# Refining a minibinder against riboflavin synthase

The target was riboflavin synthase from Poribacteria bacterium.

Target sequence: MFTGIIQEIGTIQRISPGQSCKIMIRAKRILKDVAIGDSVSVDGACLTVATFDKAGFQVDAMPETIERTTLKYLKVGSRVNMEASLKLGDKMGGHWVTGHVDGTGKILNTEKAGNSIIYEISISRELSEYLVPKGSVAVDGISLTIIECGEAAFSIGLIPHTLQNTTLVEKGIGDHVNLETDVIGKYVRRHLKGSSDGSVTEKLLRESGFI

Starting binder: SIEPLRLLLELLRMFQVGASPAQLRRVARRIAALRRAARRSGDERERREGLYDADIFQHMLRQARRQ

Here is the predicted structure of the unmutated complex.
Amino acid sequence: MFTGIIQEIGTIQRISPGQSCKIMIRAKRILKDVAIGDSVSVDGACLTVATFDKAGFQVDAMPETIERTTLKYLKVGSRVNMEASLKLGDKMGGHWVTGHVDGTGKILNTEKAGNSIIYEISISRELSEYLVPKGSVAVDGISLTIIECGEAAFSIGLIPHTLQNTTLVEKGIGDHVNLETDVIGKYVRRHLKGSSDGSVTEKLLRESGFI
Amino acid sequence: SIEPLRLLLELLRMFQVGASPAQLRRVARRIAALRRAARRSGDERERREGLYDADIFQHMLRQARRQ
């Protein structure tokens, strides 16, 4: 599990195709507490550390993971957002991010708005059903607040801190991003569509501490 | 069914406050039951959604066991 607060930007050093794609990523901060078998978010995709050394770590990515995500576009020198998996006692800075990418979007537009940049991003109609204005979405593993959303696209605002500490500022019109919709919103919406008793859903969320 | 939402919320709580081995085993059985129910469904959409849910929850359970 992740929060969508990026801890470090890594650099792809090697990609070795095969039955599982081996990806060597240069890193520093992530390595301080890493162990073999740990989960790391790479552009929002949860990958398992296979090996590591002083300079970086290697993950083995399954063909399905590569095909479903922006990982298929990676090359040597590509920069990636990284977040180590959440531990007990860690602060929640963003929202719950599983690291299971739901799909990809394409940047359709960017526009300056003061110190921020507004990105418009394409989304499939199926995934757009789980977006709500002022709700959360993970874009390349970054927890972001939705400004507006429609059937084919949504908008987000990147504040200076996010622009300085993630790879999203490096992406422009036509570039692809990984998308993960808010997991709580997804299952709440799915249940309400299948049930006429919204009071049971509200009670469950209150008892579980999520509202 | 409310079960996928209940299971999600219980898994998320395990990342907040931890879980006992008994709680992890109970969640594992509930994920298995969810997967079996999906496999028995004659509705293709229910089968796809239930198998997807089981895969996500199994992913979360593996991470919960490591903390």

All structures and outcomes here were predicted by computer, and none was tested experimentally.

## Helix 1 and its helix 3 neighbours

Round 1 combined R6K, L8D and D53S, and predicted recognition of the target was far poorer. Binder L8 had rested against target V183, I184 and Y187, while binder D53 had hydrogen-bonded to target Y187 and paired with target R190. The variant could not be placed reliably, but putting a charge in a greasy patch and removing a salt bridge were both plausible costs. The starting design remained the baseline, to be replaced only when a variant beat it.

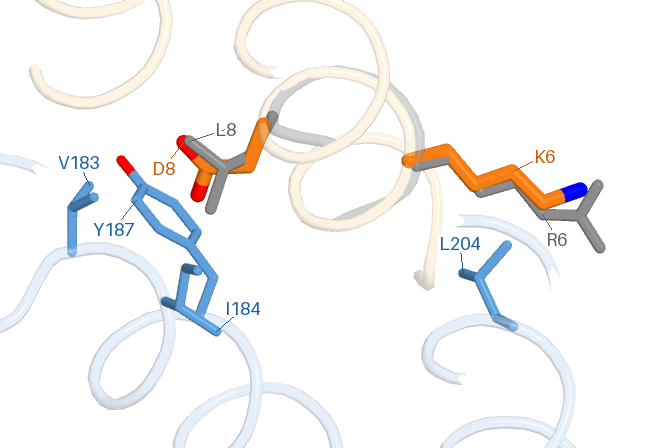
L8D and R6K, laid onto the earlier pose near target V183, I184, Y187 and L204, with old side chains gray, new ones orange and target residues blue. These views use one predicted model apiece and draw its polar contacts as dashes; the description keeps to bonds found in a majority of the models.

Round 2 made S1A, L5I and F15I, and modelled binding moved downward. Binder position 5 exchanged target V188 and L204 for H191 and T201. Binder I15 kept target M1 but lost W96, perhaps because it lacked the reach of the phenylalanine ring.

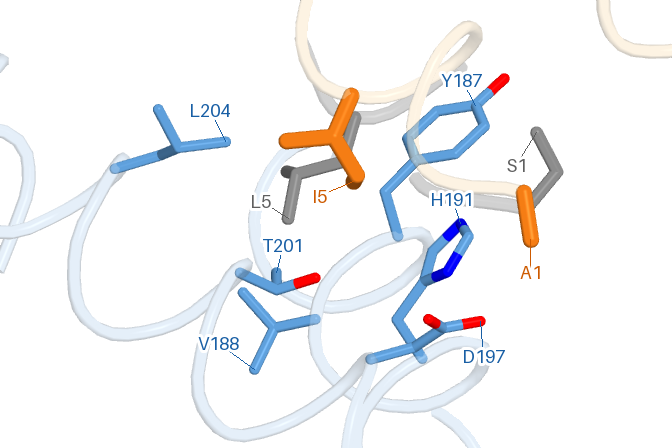
L5I and S1A beside target Y187, V188, H191, T201 and L204.

In round 3, the L12N, R13E and M60L variant seemed, in the model, to bind less strongly than the baseline. Binder N12 lost target I184, E13 made no lasting contact, and position 60 shifted from target M1 to W96 and T98. A polar amide among hydrophobic neighbours was a likely liability, though it was not tested alone.

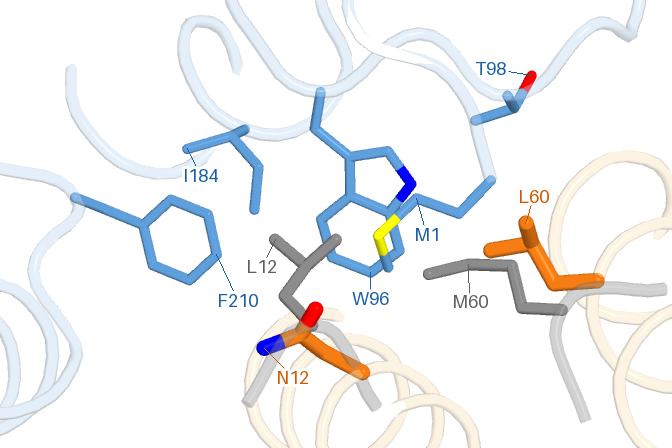
L12N and M60L among target M1, W96, T98, I184 and F210.

## The end of helix 3 and the patch around target W96

Round 4 tested R66K alone, and once it was in the sequence, predicted affinity was higher. The lysine kept the hydrogen bond to the backbone of target G37 and traded a salt bridge with target D38 for hydrogen bonds to S39 and T48. Binder Q63 also gained a bond to the backbone of target T98. Lysine's compact charged tip may have fitted this polar site better than arginine's broad one. This variant became the baseline.

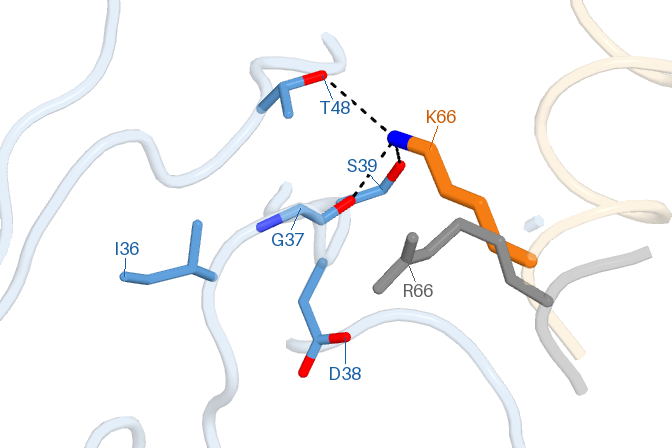
R66K beside target G37, D38, S39 and T48.

Introduced together in round 5, Q16L, E49A, I56A and Q63I gave a severely compromised predicted affinity. The first three positions had leaned on target W96, R190 and H100, respectively. Binder Q63 had bonded to the backbone of target M1 and T98, which an isoleucine side chain cannot do. No dependable bound arrangement emerged to show which loss mattered.

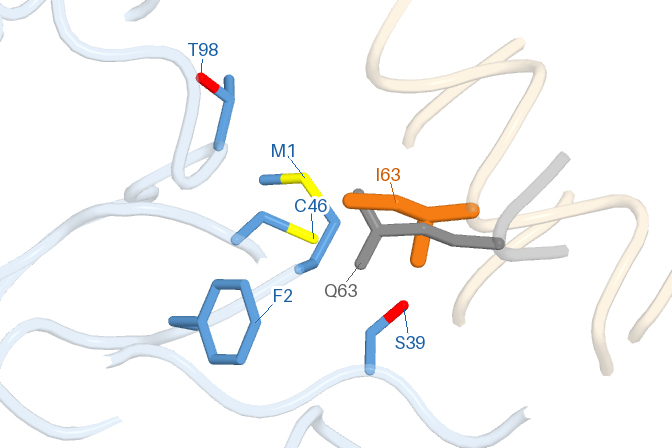
Q63I near target M1, S39, C46 and T98.

Introducing L5F, L12F and Q67N in round 6 lowered computed binding. Both rings touched more of the target: binder F5 added target T201 and L205, and binder F12 added target M1 and V183. Binder L9, however, lost target L205. The contacts did not readily explain the decline, a reminder that touching more need not mean fitting better.

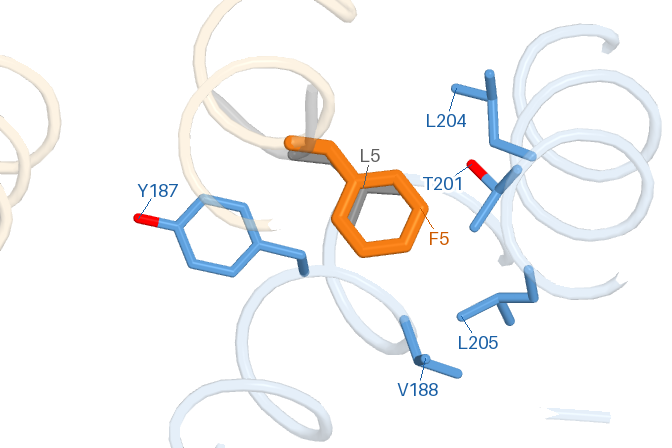
L5F among target Y187, V188, T201, L204 and L205.

In the round 7 variant, carrying I2L, L12M, Q63E and K66R, predicted recognition was poorer. Binder M12 kept leucine's partners, but E63 left the backbone of target M1 and T98 for target S39 and C46, and binder R66 lost target G37. Glutamate lacks the amide hydrogens that glutamine donates, which could explain the change at position 63.

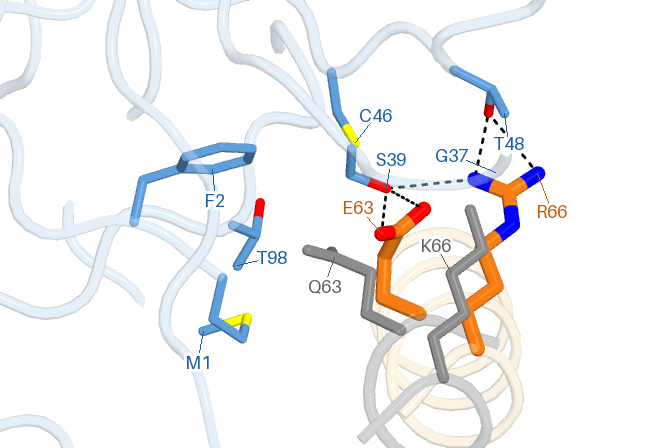
K66R and Q63E near target M1, G37, S39, C46, T48 and T98.

After round 8's L12M, F15Q and G50A, binding moved sharply downward, per the model. Binder positions 12 and 15 kept their target partners, and position 50 stayed out of steady contact, so the contacts left the drop unexplained. One possibility was that polar glutamine made a poor substitute for a ring against target M1 and W96.

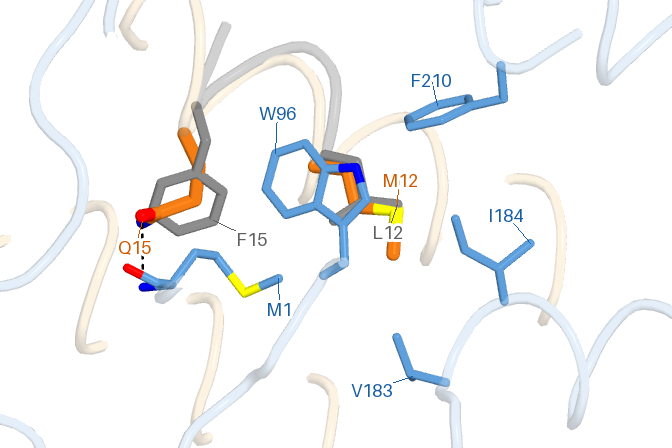
L12M and F15Q beside target M1, W96, I184 and F210.

Round 9 brought L12I, Q16W, V17F and M60L, and the variant appeared in the prediction to bind more strongly than the baseline. Binder I12 added target M1, while binder W16 kept target W96 and reached L86 and D90. Binder F17 only grazed the target, and L60 kept its predecessor's partners. Elsewhere, binder R13 gained a backbone hydrogen bond with target S208. Wider coverage by the tryptophan may have helped, but no swap was isolated. All four entered the baseline.

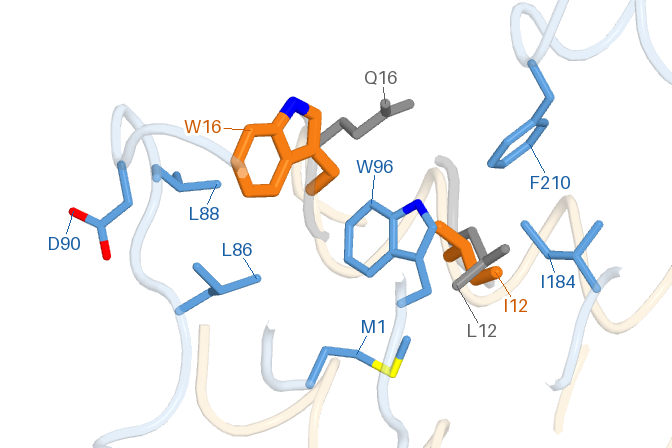
L12I and Q16W among target M1, L86, D90, W96, I184 and F210.

## The polar contacts of binder positions 63 and 66

Once round 10's I12M, R48H, Q63I and K66E were in the sequence, expected affinity was much lower. Binder M12 lost target M1, and binder H48 lost a salt bridge to target E126. Binder I63 gave up glutamine's backbone bonds, while E66 lay against target D38, where like charges probably repelled.

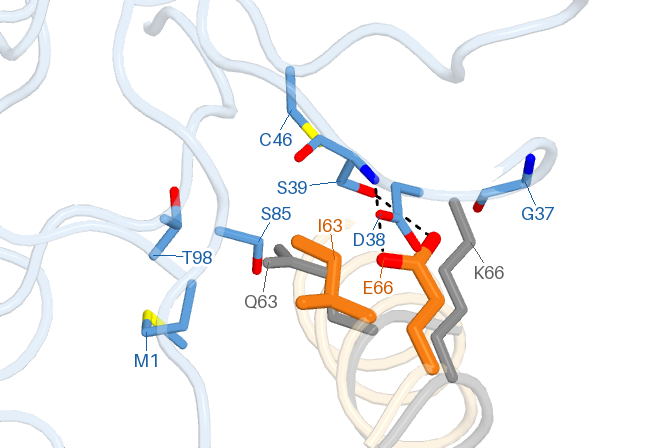
Q63I and K66E near target M1, G37, D38, S39, C46 and T98.

Introduced alone in round 11, K66R gave a reduced predicted affinity. The arginine bonded to target T48 but let go of G37 and S39. This mirrored round 4 and suggested that the shape of the side chain mattered even when its charge was unchanged.

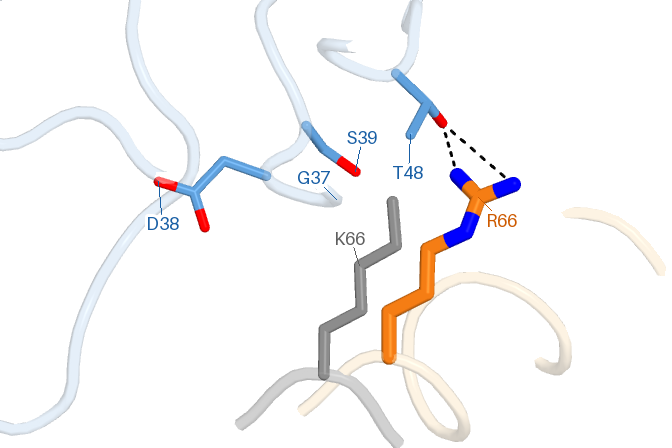
K66R beside target G37, D38, S39 and T48.

Introducing Q63T in round 12 greatly lowered modelled binding. Glutamine had bonded to the backbone of target M1 and T98, whereas threonine merely brushed target S39. Threonine is polar too, so this single swap pointed to a need for glutamine's length and amide tip.

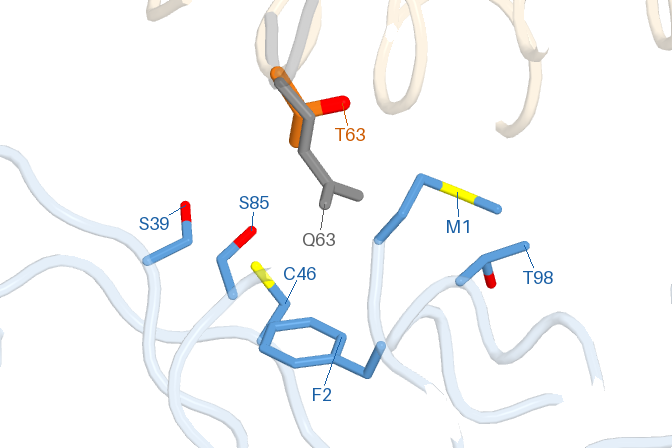
Q63T near target M1, S39, C46 and T98.

## Along the faces of helices 1 and 3

In round 13's S1N, L5H, R13H and Y52F variant, computed recognition was far poorer. Binder L5 had nestled against target Y187, V188 and L204, binder R13 had bonded to target S208, and binder Y52 to target D102 and K186. The model settled on no trustworthy placement, so the more polar histidine at 5 and the missing hydroxyl at 52 remained only suspects.

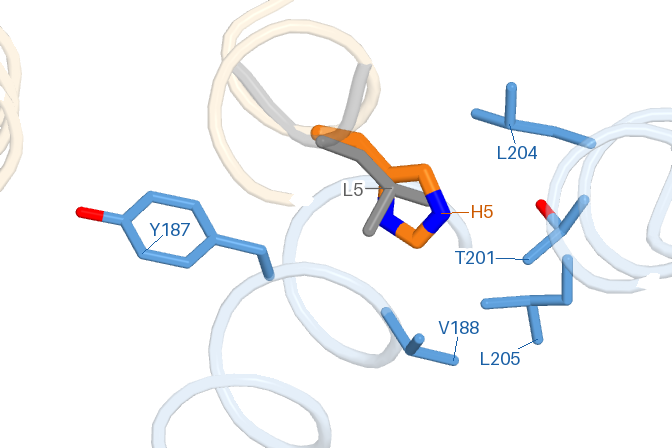
L5H, laid onto the earlier pose, among target Y187, V188, T201, L204 and L205.

Round 14 made R13M, D53T and Q63N, and per the model, binding fell steeply. Binder M13 lost the bond to target S208, and binder T53 kept target Y187 but lost the salt bridge to R190. Binder N63, an amide one carbon shorter than glutamine, missed the backbone bonds, again suggesting that reach mattered.

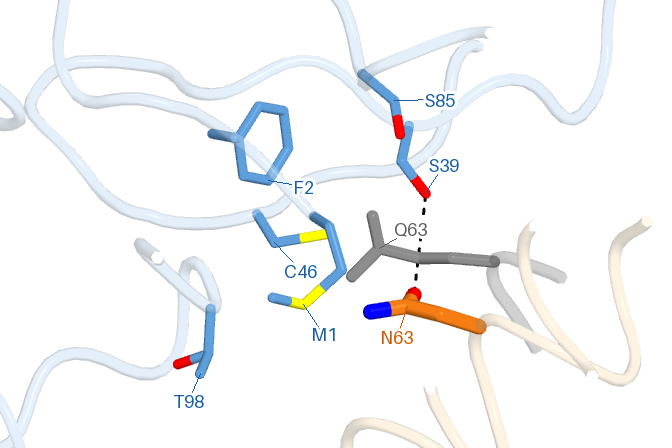
Q63N near target M1, S39, C46 and T98.

In round 15, the R13Y, L60F and K66E variant seemed by prediction to bind far less strongly than the baseline. Its position on the target was uncertain. A ring at binder position 60 might have crowded target M1 and T98, and glutamate at 66 could not have donated lysine's hydrogen bonds.

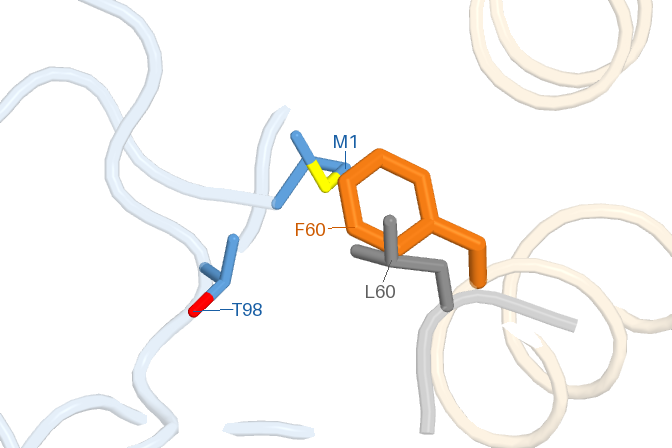
L60F beside target M1 and T98.

With round 16's I12W, Y52W and I56T in the sequence, predicted affinity was higher. Binder W12 exchanged target I184 for M92. Binder W52 lost the bond to target K186 but kept one to D102 and spread across target R68, H100 and V101. Binder T56 turned a packing contact with target H100 into a hydrogen bond, and binder D53 gained a salt bridge to target K186. Although binder F15 and W16 lost target W96, the new contacts apparently compensated. The three swaps shared the credit and were all kept.

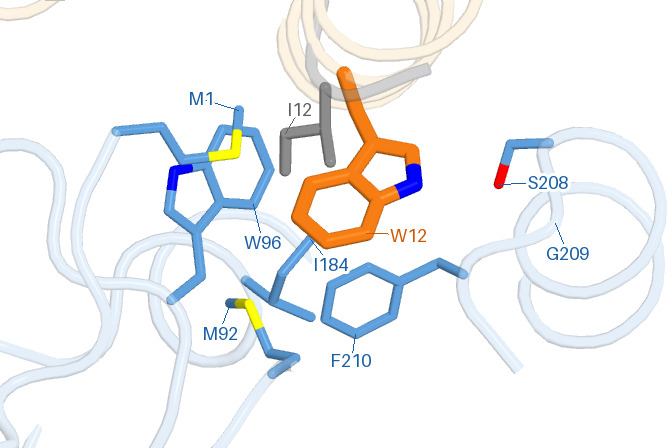
I12W among target M1, M92, W96, I184 and F210.

## The whole interface

The round 16 design was the best overall, predicted to bind far better than the start. It carried L12W, Q16W, V17F, Y52W, I56T, M60L and R66K.

Final binder: SIEPLRLLLELWRMFWFGASPAQLRRVARRIAALRRAARRSGDERERREGLWDADTFQHLLRQARKQ

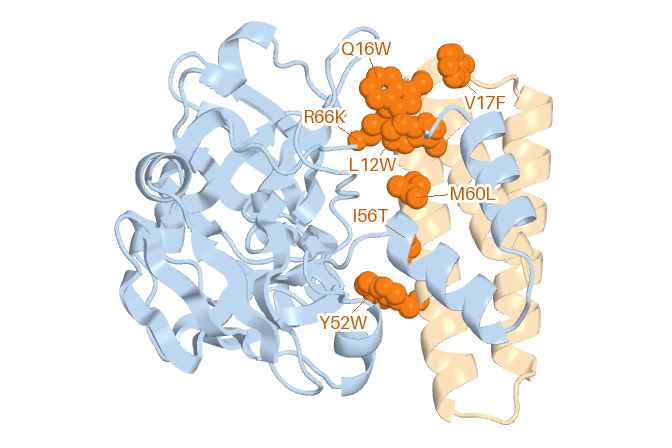
The final complex, with the target pale blue, the binder pale orange and side chains that differ from the start as orange spheres.

The predictions favored a hydrophobic face on helix 1, with binder L5, L8 and L9 against the target surface around I184, Y187 and L204, and aromatic residues at binder positions 12, 15 and 16 around target M1. On helix 3 they favored tryptophan at 52, aspartate at 53 facing target K186 and R190, and a small hydrogen-bonding residue at 56. These preferences rested on contacts and grouped swaps, so they remained tentative.

The firmest preferences came from single swaps: glutamine at binder position 63, reaching the target backbone, and lysine over arginine at 66. The predictions disfavored shortening residue 63, along with combinations that put polar residues at binder positions 5, 8, 12 or 15, removed the charge at 53 or reversed it at 66. Larger rings appeared in both gains and losses, so bulk alone was no guide.